# Fitting a nanobody to a helical face of ParE

The site on plasmid stabilization system protein ParE from Spirosoma posed a problem of mixed chemistry. Its helices displayed aromatic and aliphatic side chains beside acidic and basic ones, so a binder had to cover nonpolar surface without leaving nearby charges cut off from water and unpaired.

The target sequence was: MDYTIAWSDEAKENYRLIALYLLDAFGFSVADKFTDTINSKLRILETMPFIGRRLDNLTAVRKLPLQPYNIIYYAVIERQVIVLNILDSRKIVVS

The starting nanobody (VHH) was: DVQLVESGGGLVQPGGSLRLSCAASESPISNLHLAWYRQGPGEQRELVAVILKSGLLLYADSVKGRFTISRDNAKNMVYLLMSNLRPEDTAVYYCNRESSEPWGQGTQVTVSS

Predicted starting complex, target first:
Amino acid sequence: MDYTIAWSDEAKENYRLIALYLLDAFGFSVADKFTDTINSKLRILETMPFIGRRLDNLTAVRKLPLQPYNIIYYAVIERQVIVLNILDSRKIVVS
Amino acid sequence: DVQLVESGGGLVQPGGSLRLSCAASESPISNLHLAWYRQGPGEQRELVAVILKSGLLLYADSVKGRFTISRDNAKNMVYLLMSNLRPEDTAVYYCNRESSEPWGQGTQVTVSS
């Protein structure tokens, strides 16, 4: 039984911005590897959507790490995995 | 050793459309990163659109929503579909695997009334 992947507008934009940054700073191969890693994680979520840890302060939201520094934030609603954001953990201010 | 030749440029009115083609020879394009660049008069060459080996499409902000990069592996072709063209899109357009030498002759796009 498979889930479908949907993307919030914010997640799409941040994904694009990260990929463009990697392309400009480190070249095509690094940007491409980032993309392959995301696609691989999303394929896992299509069959095992509950493997990401719940956030303490937003329990409907789950996170799944992307080595080395990025995190996929997502929610599962009905038969959809909704990618809410992809963020660099070094740029997130935790208080 | 892939050889890339640009074509399909021309004179078009503002708001018009063009499709640029990039014919590849000597090697297949199916496992390459491919990109379109452009250089306006007196300007530096700038990235316009990318199709990564993984299939992700990336666009410069100035063309996002108006341009579409694609490829046809069977025909060994890369395309840039340009719509809603503006005078500032006037440039020589280049196709390349990455931002590496050598560059082709490019294809001129001129947007003018």

Residues were numbered sequentially along each chain, not by an antibody convention. Nothing was measured experimentally; all structures and binding effects were computational predictions. Each candidate was built on the best design so far, the baseline, and compared with it.

## CDR2 against the target helices

The first candidate, L52V, was scored as detrimental to predicted binding. Binder L52 had rested against target A31 and D32, and no reliable binding arrangement emerged with valine. The shorter side chain may have failed to reach that helix.

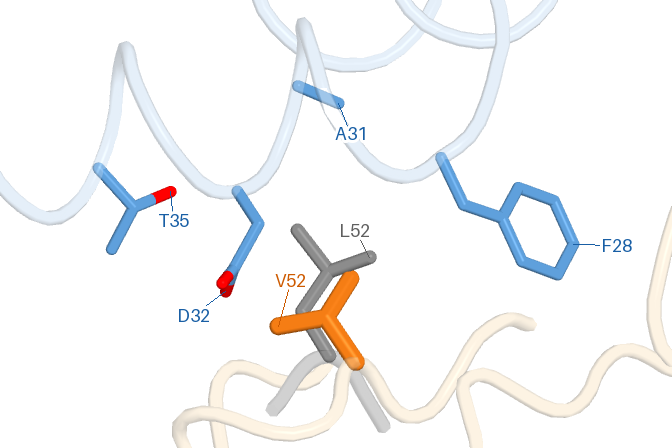
L52V is shown near target F28, A31, D32 and T35, with the old side chain gray, the new one orange and target residues blue. Dashes in these pictures mark polar contacts in a single prediction; some don't hold up in repeat predictions, and the text doesn't count them.

The model suggested that L58R left affinity far lower than before. Binder L58 had lain against target R16, A19 and L20, whereas the variant could not be placed with confidence. A positive charge probably suited neither the nonpolar patch nor the target arginine beside it.

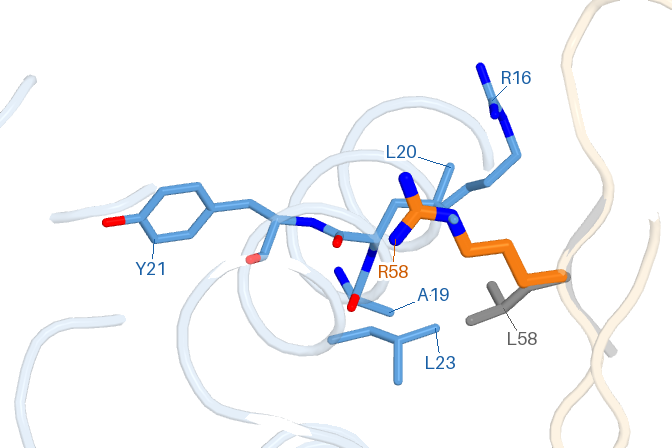
L58R is overlaid on the baseline pose near target R16, A19, L20 and L23.

Given L52Y together with S99N in CDR3, the model expected diminished binding. Binder L52 had met target A31 and D32, while binder S99 only grazed target F28. The new complex was uncertain, and neither edit could be blamed individually.

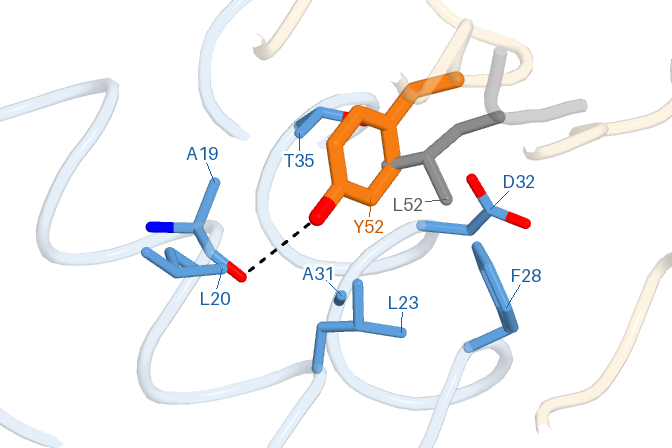
L52Y is shown near target F28, A31, D32 and T35.

The candidate carrying K53R and L57P was predicted to outperform the baseline, and both edits were carried forward. Binder R53 kept the backbone hydrogen bond to target D32, packed against it, and added salt bridges to target D32 and D36, plausibly helped by its broad guanidinium group. Binder P57 brushed target R16, where leucine had made no steady contact. Elsewhere, binder H33 gained a hydrogen bond to target D32, binder S54 shifted its hydrogen bonding from target D32 to T35, and binder L52 lost contact with target D32.

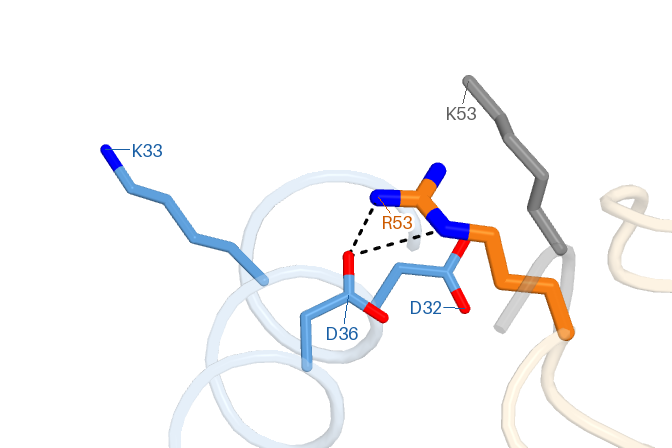
K53R is shown near target D32, K33 and D36.

With S54Y, the binder appeared in the model to bind much less tightly. Binder S54 had sat against target T35 and hydrogen-bonded to it, but tyrosine yielded no dependable pose. Its ring may have been too large for so close an approach.

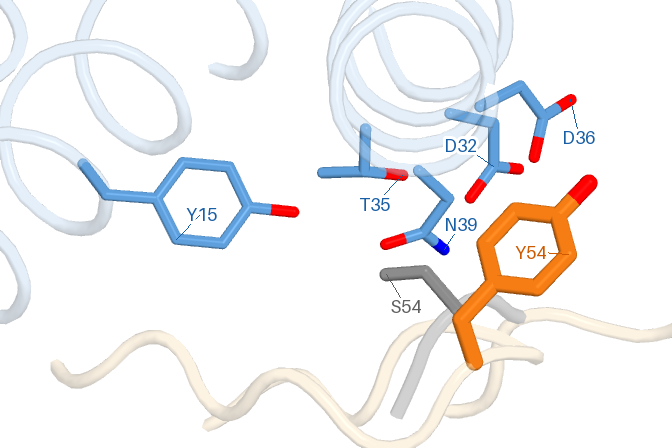
S54Y is overlaid on the baseline pose near target Y15, T35 and N39.

For the paired edits R53E and Y59I, the computed verdict was strongly detrimental. Binder R53 had bridged target D32 and D36, while binder Y59 only skimmed target L20. No clear pose remained. Repulsion between glutamate and the target aspartates was a likely cause, although the edits were not separated.

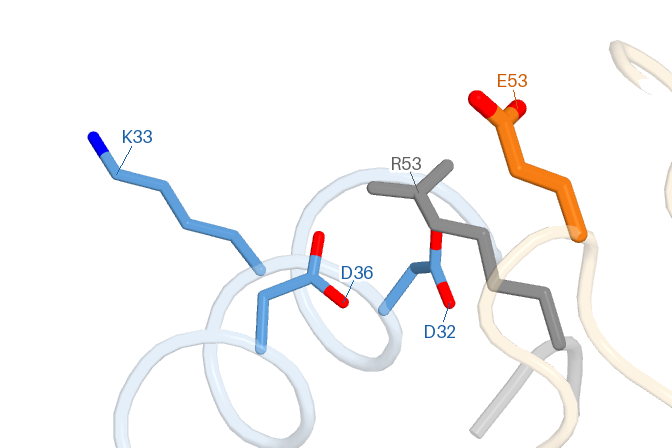
R53E is shown near target D32, K33 and D36.

## The surface around target F28 and D32

The model suggested that A35I, in CDR1, lowered affinity sharply. Binder A35 had made only glancing contact with target F28, and the variant had no reliable pose. That contact did not explain the loss, though isoleucine might have crowded its neighbours within the binder.

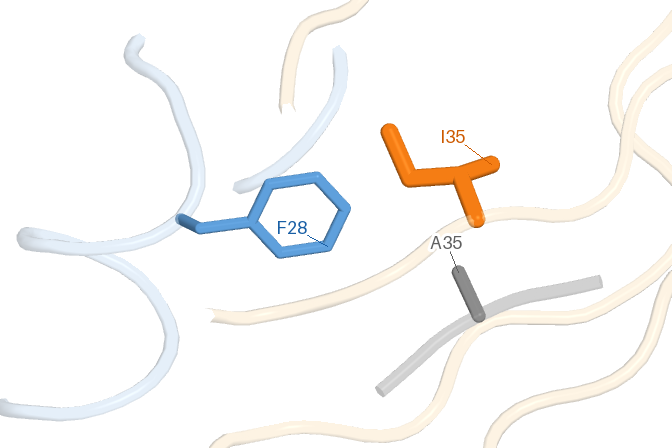
A35I is shown near target F28.

Given the reversion R53K, the model expected greatly diminished binding. Arginine had paired with target D32 and D36, whereas lysine gave no trustworthy complex. Because binder P57 remained, this candidate isolated the value of arginine in that background and implied that positive charge alone was insufficient.

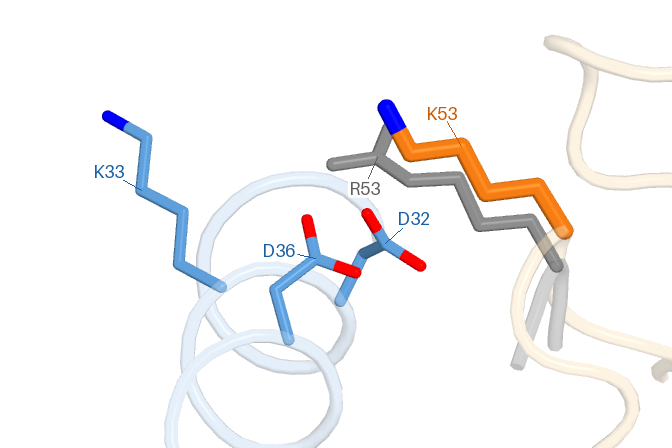
R53K is shown near target D32, K33 and D36.

The L52I candidate was predicted to underperform the baseline by a wide margin. Binder L52 had contacted target A31, and its isomer could not be positioned reliably. Together with the valine result, this suggested that branching near the backbone fitted poorly here.

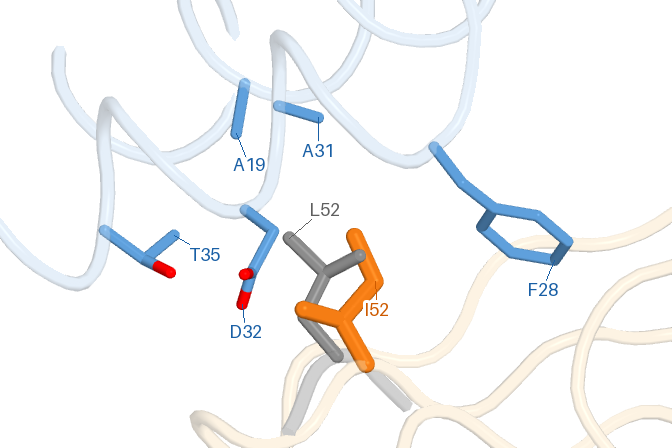
L52I is shown near target F28, A31, D32 and T35.

With E98D in CDR3, the binder was predicted to bind more tightly, and this candidate became the baseline. Glutamate had only grazed target F28, whereas aspartate packed against it. Since the charge was unchanged, the shorter side chain probably fitted better beside the ring.

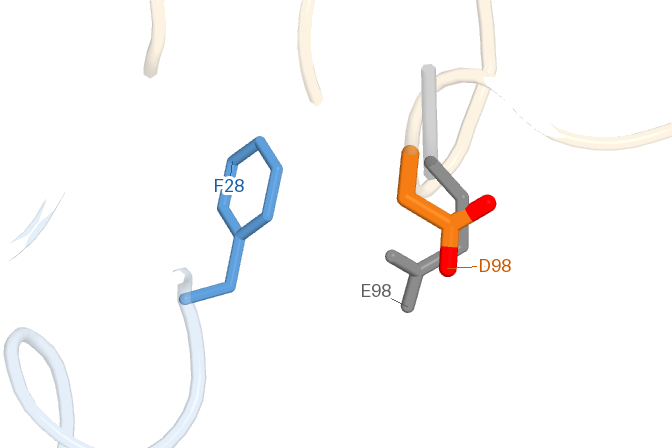
E98D is shown near target F28.

The H33D candidate, edited in CDR1, was scored as detrimental to predicted binding. Histidine had contacted target F28 and D32 and hydrogen-bonded to the latter. Aspartate still touched target F28 but replaced that bond with a presumably repulsive like charge. Binder R53 also exchanged its backbone hydrogen bond to target D32 for a salt bridge, and binder S54 lost its packing against target T35.

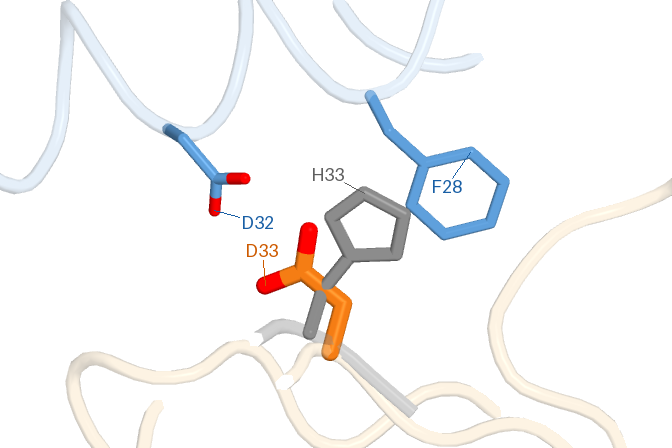
H33D is shown near target F28 and D32.

## The nonpolar surface from target Y15 to A31

The model suggested that L58I left affinity far lower. In this baseline, binder L58 spanned target R16, A19, L20 and L23, while isoleucine reached only A19 and L20. Binder V50 also lost target L23. The patch apparently depended on leucine's shape as well as its hydrophobicity.

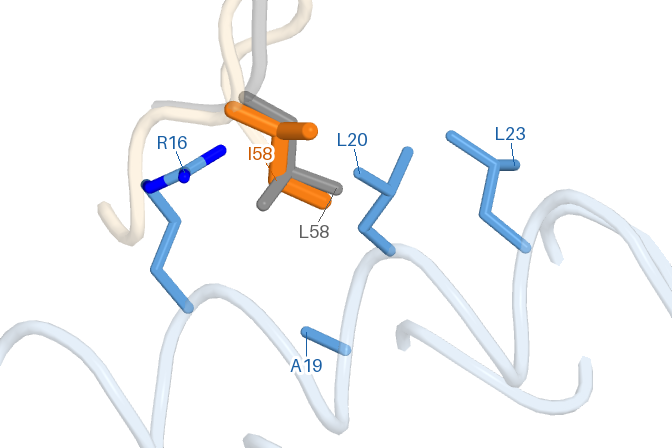
L58I is shown near target R16, A19, L20 and L23.

Given H33K and L56F, the model expected much weaker binding. Binder H33 had engaged target F28 and D32, and binder L56, in CDR2, had covered target Y15, R16 and T35. The variant's placement was unresolved, so the loss could have reflected the missing histidine ring, the added bulk at binder position 56, or both.

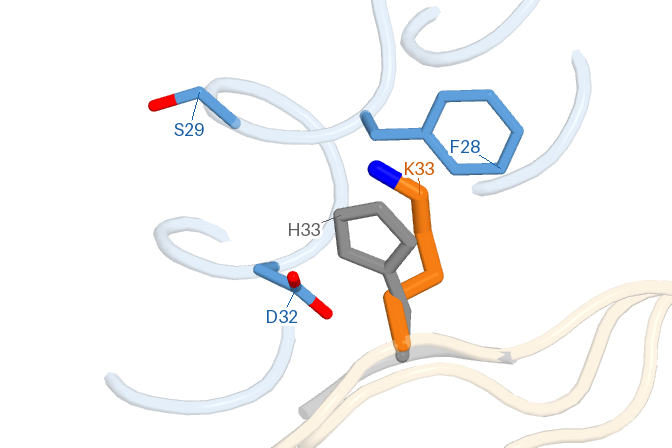
H33K is overlaid on the baseline pose near target F28, S29 and D32.

When D98H was assessed, predicted binding fell far below the baseline. Binder D98 had lain against target F28, and histidine produced no convincing pose. As with glutamate, a side chain larger than aspartate may have fitted less well, and losing the charge could also have mattered.

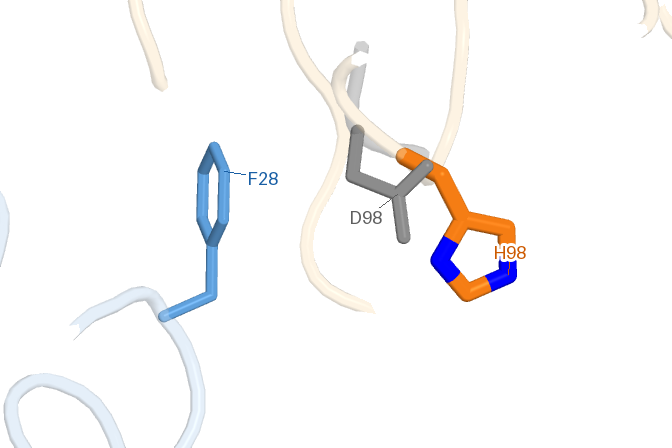
D98H is overlaid on the baseline pose near target F28.

With L52A and L56P, the modelled binder appeared to hold the target far less tightly. Binder L52 had touched target A31, and binder L56 had met target Y15, R16 and T35; no reliable arrangement replaced these contacts. Both edits removed nonpolar surface, and proline may have distorted the loop, but their shares were unknown.

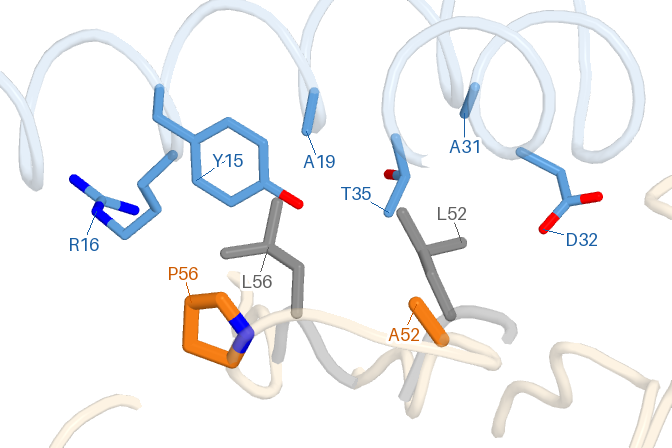
L56P and L52A are shown near target Y15, R16, A31 and T35.

For L56V combined with L58F, the computed verdict was strongly detrimental. The two binder leucines had together covered target Y15, R16, A19, L20, L23 and T35, and the variant lacked a dependable pose. Shrinking one side chain could have left a gap, while enlarging the other could have caused crowding.

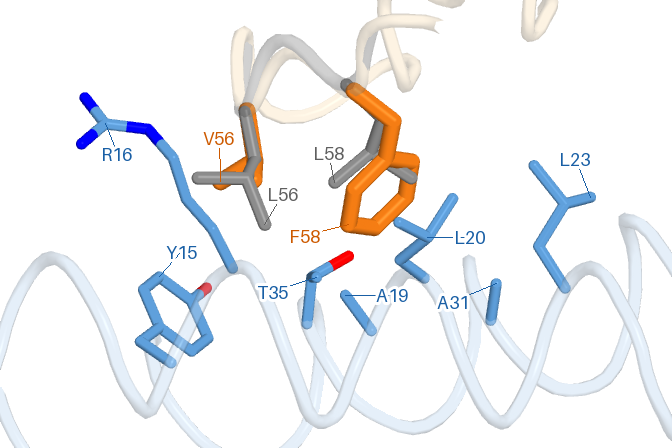
L58F and L56V are overlaid on the baseline pose near target Y15, R16, A19, L20, L23 and T35.

The model suggested that L52F left affinity far higher than before, and the edit was kept. Where leucine had contacted only target A31, phenylalanine reached A31, D32 and T35. Binder R53, S54 and L56 gained packing against target D36, N39 and I38, respectively, although binder V50 lost target L23. The flat ring probably filled space that the aliphatic side chains could not. The earlier tyrosine candidate might have suffered from its hydroxyl or from the accompanying S99N.

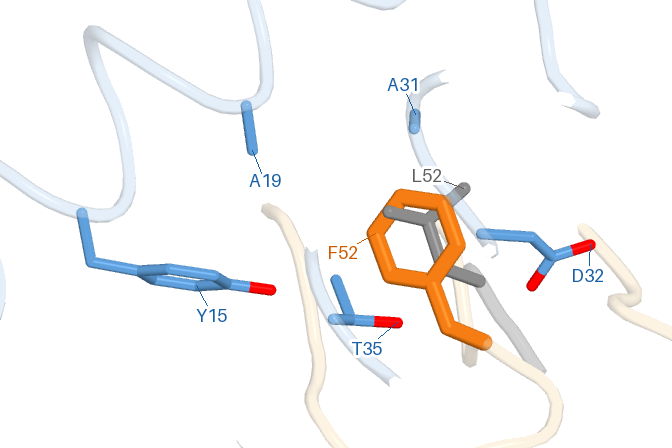
L52F is shown near target Y15, A19, A31, D32 and T35.

## The interface as a whole

The best design carried L52F, K53R, L57P and E98D. Its interface was modelled with confidence, and its predicted binding was far better than that of the starting nanobody.

Its sequence was: DVQLVESGGGLVQPGGSLRLSCAASESPISNLHLAWYRQGPGEQRELVAVIFRSGLPLYADSVKGRFTISRDNAKNMVYLLMSNLRPEDTAVYYCNRDSSEPWGQGTQVTVSS

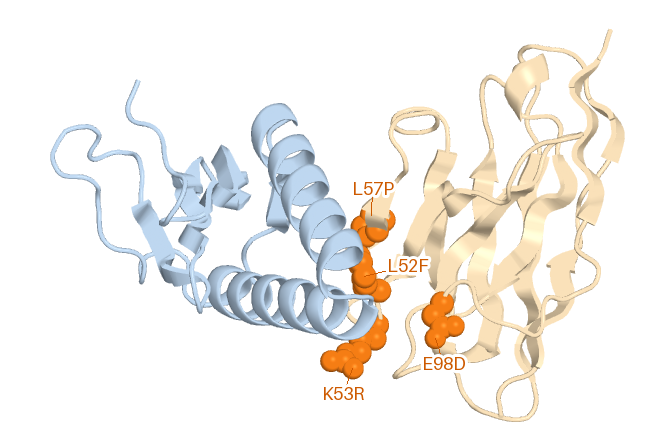
The final complex is shown with the target pale blue, the binder pale orange and side chains that differ from the start as orange spheres.

The predictions favored an interface carried mainly by CDR2. They preferred phenylalanine at binder position 52 against target A31, D32 and T35, arginine at 53 beside target D32 and D36, and a small polar serine at 54 against target T35. Leucine suited binder position 58, over target R16, A19 and L20, and apparently also 56, although that position was only edited alongside others. Around target F28, the preferred binder residues were a hydrogen-bonding histidine at 33, a small alanine at 35 and a short aspartate at 98. Binder P57 and Y59 contributed backbone hydrogen bonds to target Y15 and R16, and the binder's unedited framework residues D61 and K64 formed salt bridges with target R16 and E13.

The predictions argued against acidic side chains facing target D32, lysine in place of binder R53, β-branched residues at binder positions 52 and 58, positive charge at 58, and added bulk at 35, 54 or 98. Throughout, they favored side chains that matched the local shape of the target as well as its charge and polarity.